User: The target is the transcriptional activator HlyU from Vibrionaceae.

Target sequence: MGLFSRLFGSSTATEPTVEPVEYKSFLIYPNSEPDGSQFRIAGKLTKEINGELKEHRFIRSDVISSKANADELMVSKAKVLIDQLGDSLFK

Starting nanobody, numbered sequentially along the chain: QVQLQESGGGLVQPGGSLRLSCAASGDISNLLDMGWYRQSPGKQRELVATILIDGVTNHVYSVKGRFTISRENAKNAWYLQMNSLKPEDTGVYYCHADTLFGVDSWGQGTQVTVSS

Model: All structures and binding effects here are computed estimates that experiments would have to confirm.

User: State whether the binder mutations Leu32Ala and Asp104Gln are favourable or unfavourable for binding.

Model: Strongly unfavourable, as predicted. Leu32 in CDR1 rests against the target's helical Lys77 and Val80, while Asp104 in CDR3 hydrogen-bonds to its loop residue Ser61. The mutant has no reliable pose, perhaps because alanine covers less surface and glutamine is a weaker acceptor.

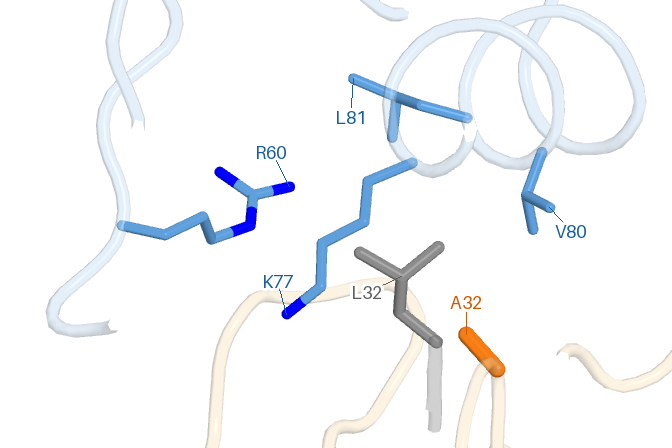
Leu32Ala near target Lys77 and Val80, with the old side chain gray, the new one orange and target residues blue. These views use one predicted model apiece and draw its polar contacts as dashes; the text follows the consensus of the predictions, so the two can differ.

User: Is the effect of Leu32Phe plus Asp33Arg on affinity positive, negative, or null?

Model: The predicted effect is sharply negative, and the placement becomes uncertain. CDR1's Asp33 forms a salt bridge with target Lys77. Arginine there might repel the lysine, though the bulkier Phe32 could also contribute.

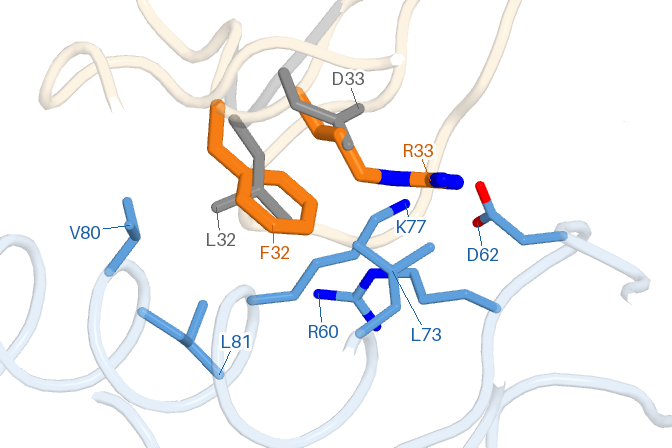
Leu32Phe and Asp33Arg laid onto the earlier pose, near target Asp62, Lys77 and Val80.

User: In the model, does Leu52Arg with Leu100Asp tighten or loosen the complex?

Model: It greatly loosens the modelled complex, leaving no dependable pose. Leu52 in CDR2 lies across target Ser76, Lys77 and Val80, and Leu100 in CDR3 meets target Leu81 and Gln84. Burying charges against this largely nonpolar helix face is probably costly.

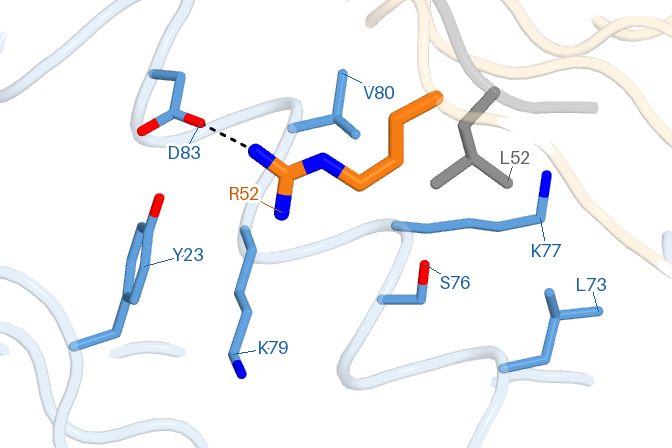
Leu52Arg beside target Ser76, Lys77 and Val80.

User: How would you characterise the impact of Leu32Asp and Ile53His on the bound state?

Model: It is predicted to be heavily destabilised, with no convincing arrangement. Leu32 and CDR2's Ile53 both cover target Val80, and Ile53 also reaches Gln84. Polar replacements plausibly suit that valine poorly.

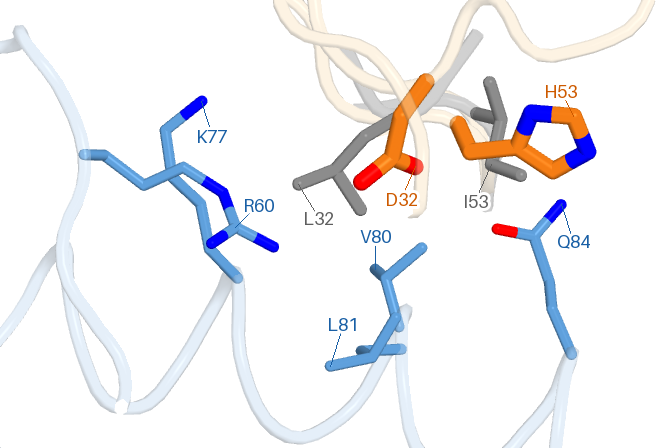
Leu32Asp and Ile53His around target Lys77, Val80 and Gln84.

User: I only have budget for mutants that improve binding. Does Leu32Phe with Leu100Pro qualify?

Model: It doesn't; predicted binding falls steeply. Phe32 keeps target Val80 but trades Lys77 for Leu81 and Gln84. Pro100 gives up those same residues and meets Leu85, retaining the backbone hydrogen bond to target Arg60. The rearranged side chains presumably fit the helix less well.

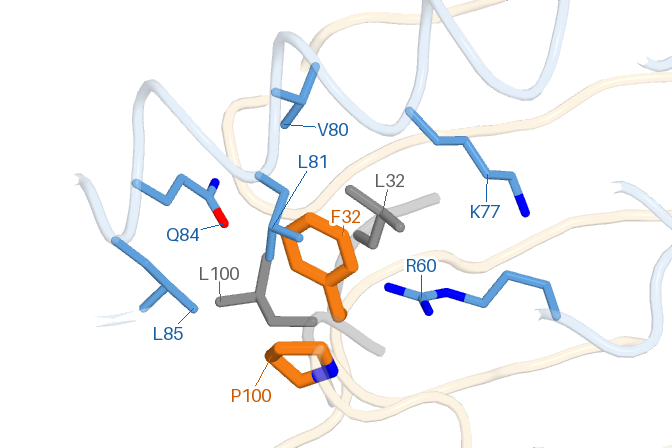
Leu32Phe and Leu100Pro near target Arg60, Leu81, Gln84 and Leu85.

User: Is Leu52Tyr with Leu100Trp favourable or unfavourable?

Model: Very unfavourable in the prediction, which yields no trustworthy pose. Both leucines sit directly against the target helix, where large aromatic rings may not fit.

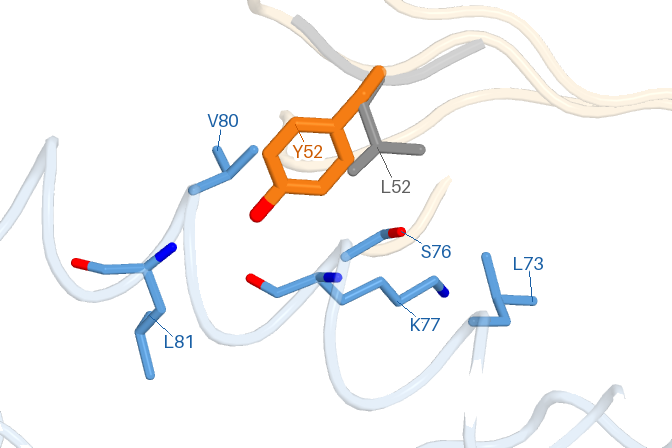
Leu52Tyr laid onto the earlier pose, near target Ser76, Lys77 and Val80.

User: Is the effect of Val56Thr plus Asn58Phe positive, negative, or null?

Model: Positive for predicted affinity, so this becomes the working design. In CDR2, Asn58 only grazes target Leu73, whereas Phe58 settles against Ile64, Asn69 and Leu73. Binder Gln44 also gains a hydrogen bond to the backbone of target Ser37. Position 56 has no lasting contact either way, so the ring covering a hydrophobic patch is the likelier explanation, though it isn't isolated.

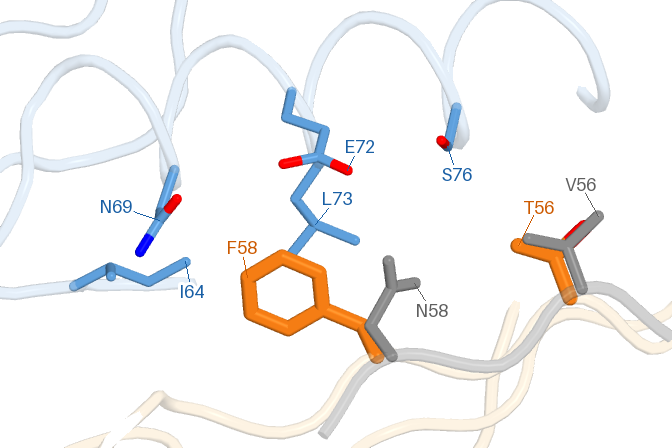
Val56Thr and Asn58Phe near target Ile64, Asn69 and Leu73.

User: Does Phe58Asn with Phe101Arg tighten or loosen that complex?

Model: It loosens the modelled complex. Restoring Asn58 gives up the hydrophobic patch. In CDR3, Phe101's contact with target Leu85 gives way to a hydrogen bond from Arg101 to the target's Ser88 backbone, which apparently cannot make up for the losses.

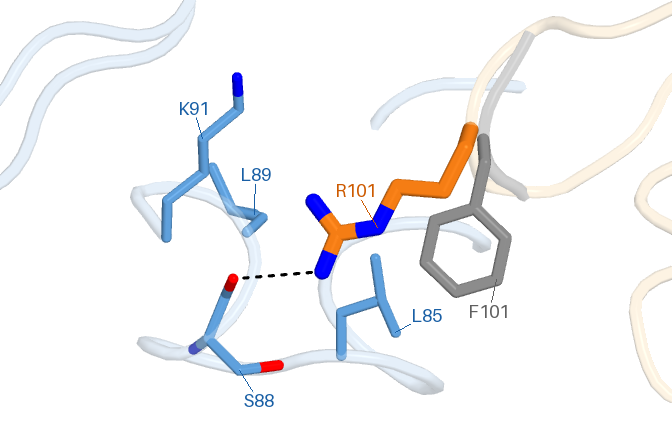
Phe101Arg near target Leu85 and Ser88.

User: How do Leu52His and Leu100Phe affect the bound state?

Model: The computed bound state is destabilised. His52 keeps leucine's neighbours and adds a hydrogen bond to target Ser76. Phe100 still meets target Leu81, Gln84 and Leu85, as Leu100 does in the working design. Binder Asp54 leaves target Val80, but the contacts don't clearly explain the decline.

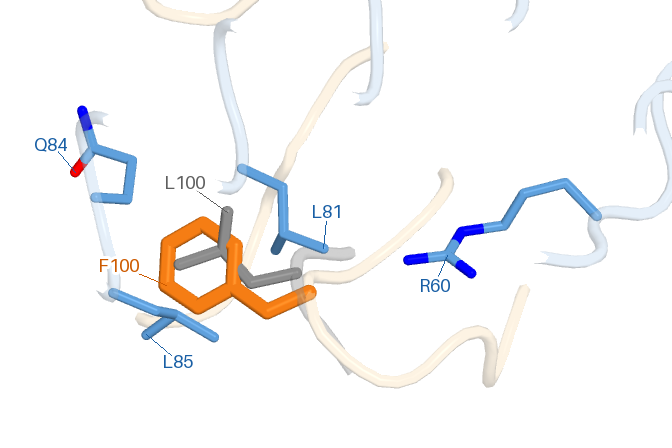
Leu100Phe among target Arg60, Leu81, Gln84 and Leu85.

User: Does Leu32Asn with Leu52Tyr earn a place in my budget?

Model: It doesn't; expected binding drops sharply and the pose is unresolved. Both leucines cover target Lys77 and Val80, where a polar amide and a bulky phenol are probably poor substitutes.

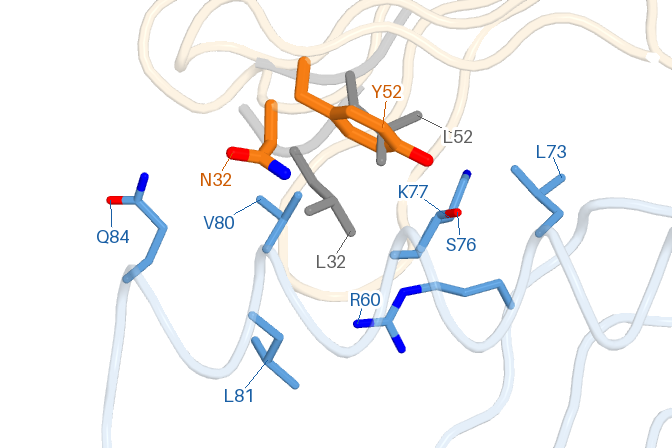
Leu32Asn and Leu52Tyr around target Lys77 and Val80.

User: State whether Asp33His with Leu52Pro is favourable or unfavourable.

Model: Highly unfavourable, by prediction. His33 touches target Lys77 and Val80 without the salt bridge, and Pro52 merely brushes Val80. Binder Ile53 loses target Val80 and Gln84, and Phe58 loses Ile64, suggesting that proline distorts CDR2.

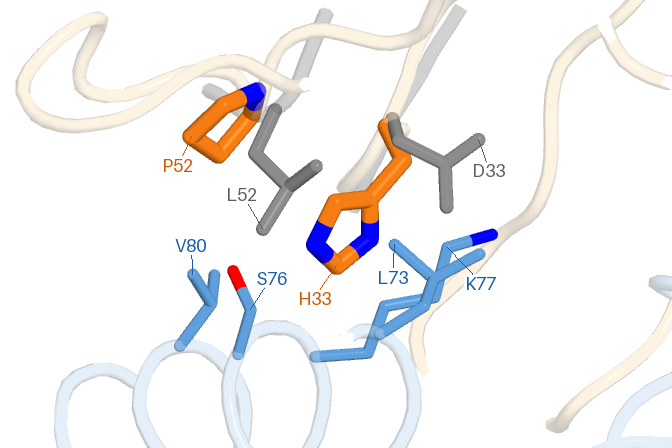
Asp33His and Leu52Pro beside target Ser76, Lys77 and Val80.

User: What is the effect of Asp54Asn plus Phe101Tyr on affinity?

Model: Essentially null in the prediction, and the working design stays. CDR2's Asn54 meets target Val80 as aspartate does, and Tyr101 preserves the ring contact with target Leu85. Both retain much of the original shape, which may explain the tolerance.

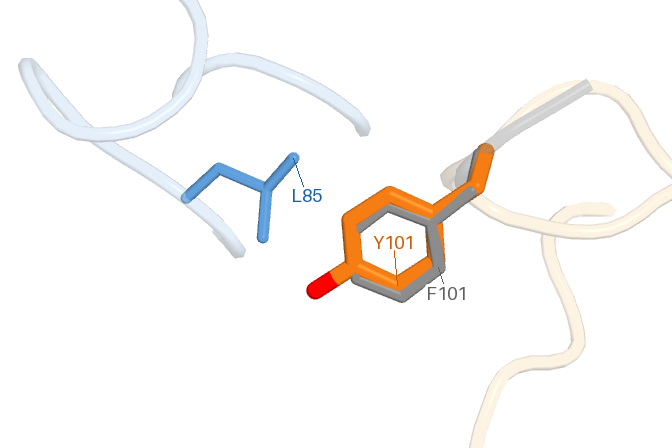
Phe101Tyr beside target Leu85.

User: Does Leu52Ile with Asp104Glu tighten or loosen the complex?

Model: It loosens it in the model. Ile52 still contacts target Ser76, Lys77 and Val80, and Glu104 still hydrogen-bonds to Ser61. Binder Gln44 slips off target Gln38, but such similar contacts leave the cause unclear.

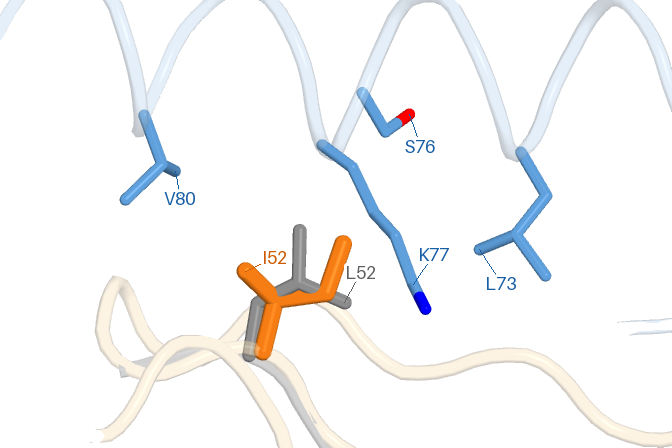
Leu52Ile against target Ser76, Lys77 and Val80.

User: How would you characterise the impact of Asp33Thr and Asp98His?

Model: The bound state is predicted to be destabilised. CDR3's Asp98 forms salt bridges with target Arg60 and Lys77, while His98 only touches and hydrogen-bonds to Arg60. Thr33 contacts Lys77 but is uncharged. Leaving these basic residues without either acidic partner probably outweighs any relief from repulsion by target Asp62.

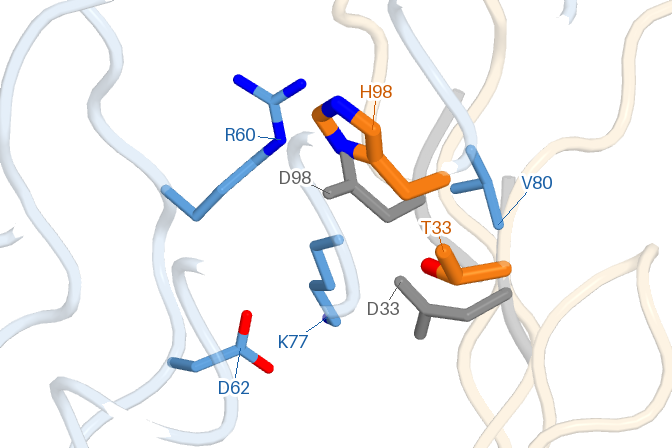
Asp33Thr and Asp98His near target Arg60, Asp62 and Lys77.

User: On my budget, does Asp33Ile with Leu52Met qualify?

Model: No; computed binding goes far down. Ile33 touches target Lys77 without a salt bridge, while Met52 keeps Ser76 and Val80 but loses Lys77. Binder Leu32 also shifts from Lys77 to Gln84, so the fit around the lysine seems disturbed.

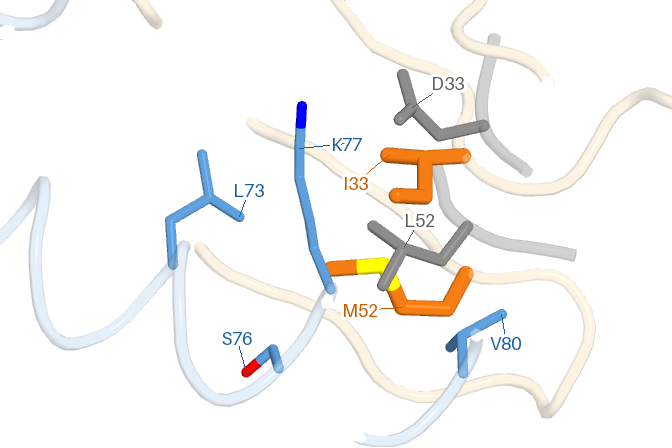
Asp33Ile and Leu52Met near target Ser76, Lys77 and Val80.

User: Is Asp33Asn with Leu52Trp favourable or unfavourable?

Model: Markedly unfavourable, as modelled. Asn33 replaces the salt bridge to target Lys77 with a hydrogen bond, and Trp52 extends its reach to Leu73. However, binder Asp54 loses target Val80 and Asp98 nestles less against Arg60, so the large ring may displace other parts of the interface.

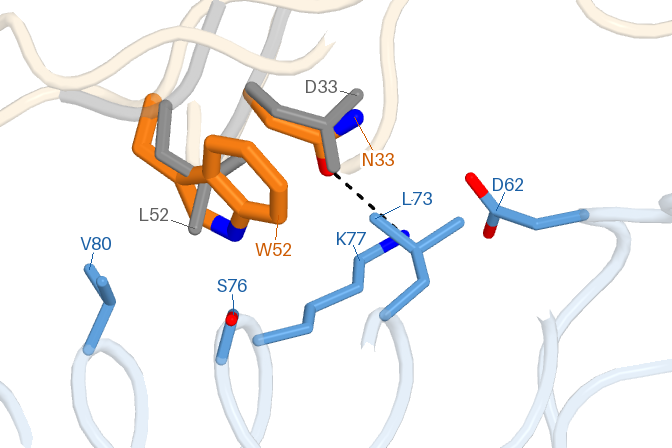
Asp33Asn and Leu52Trp near target Leu73, Lys77 and Val80.

User: Is the effect of Asp33Ala plus Met34Val positive, negative, or null?

Model: The predicted effect is positive, making this the working design. Ala33 only skims target Lys77, giving up the salt bridge but also the like-charge encounter with target Asp62. Binder Asp98 still pairs with Lys77, which may make Asp33 dispensable. CDR1's position 34 has no persistent target contact before or after, so valine might act through the nanobody's own structure. Neither mutation can take sole credit.

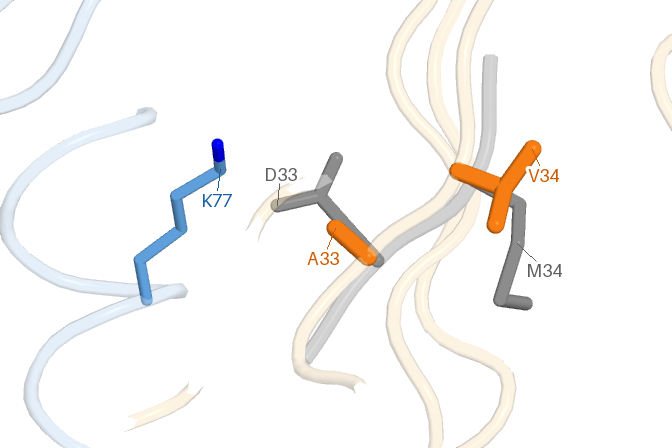
Asp33Ala and Met34Val near target Lys77.

User: Does Ile53Thr with Phe101Tyr tighten or loosen the complex?

Model: Neither; the modelled complex is about as stable, and the working design stays. The smaller Thr53 makes only glancing contact with target Val80 and Gln84, while Tyr101 keeps Leu85. Isoleucine's fuller contact seems to add little.

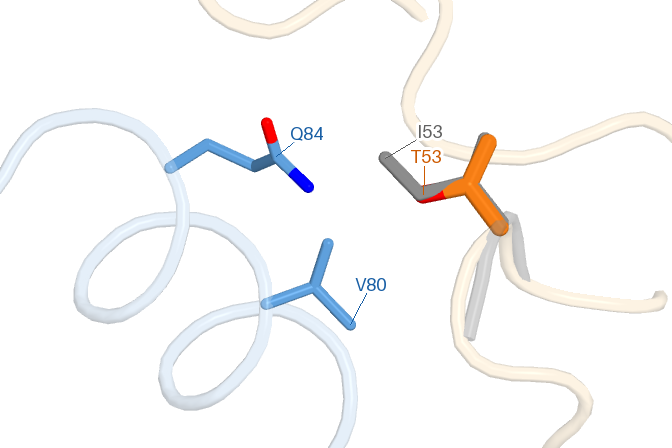
Ile53Thr near target Val80 and Gln84.

User: Which design is best overall, and what does this target want?

Model: The best carries Asp33Ala, Met34Val, Val56Thr and Asn58Phe. It is predicted to bind far better than the start, with a confidently modelled interface.

Final sequence: QVQLQESGGGLVQPGGSLRLSCAASGDISNLLAVGWYRQSPGKQRELVATILIDGTTFHVYSVKGRFTISRENAKNAWYLQMNSLKPEDTGVYYCHADTLFGVDSWGQGTQVTVSS

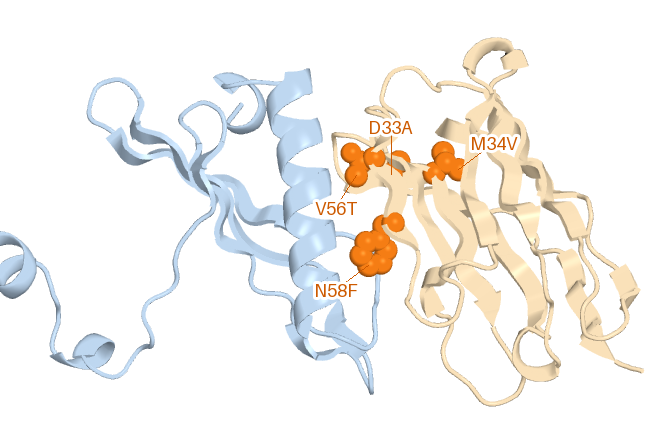
The final complex, with the target pale blue, the binder pale orange and side chains that differ from the start as orange spheres.

The predictions favour leucines at binder positions 32, 52 and 100, covering the target helix from Ser76 to Leu85. They favour phenylalanine at 58 over target Ile64, Asn69 and Leu73, and phenylalanine or tyrosine at 101 against Leu85.

On the polar side, they favour binder Asp98 pairing with target Arg60 and Lys77, Asp104 hydrogen-bonding to Ser61, and a small alanine at 33 alongside Val34. The CDR3 backbone also holds target Arg60, while framework Tyr37, Gln44 and Leu47 meet target Asp62, Ser37 and Ile64 respectively. Binder positions 53 and 54 appear to tolerate threonine and asparagine.

Avoid charges, proline or large rings in place of the three leucines, and avoid removing both acidic partners of target Lys77. Every mutant that replaces one of those leucines is predicted to bind worse, although the mutations all come in pairs, so individual roles remain inferences.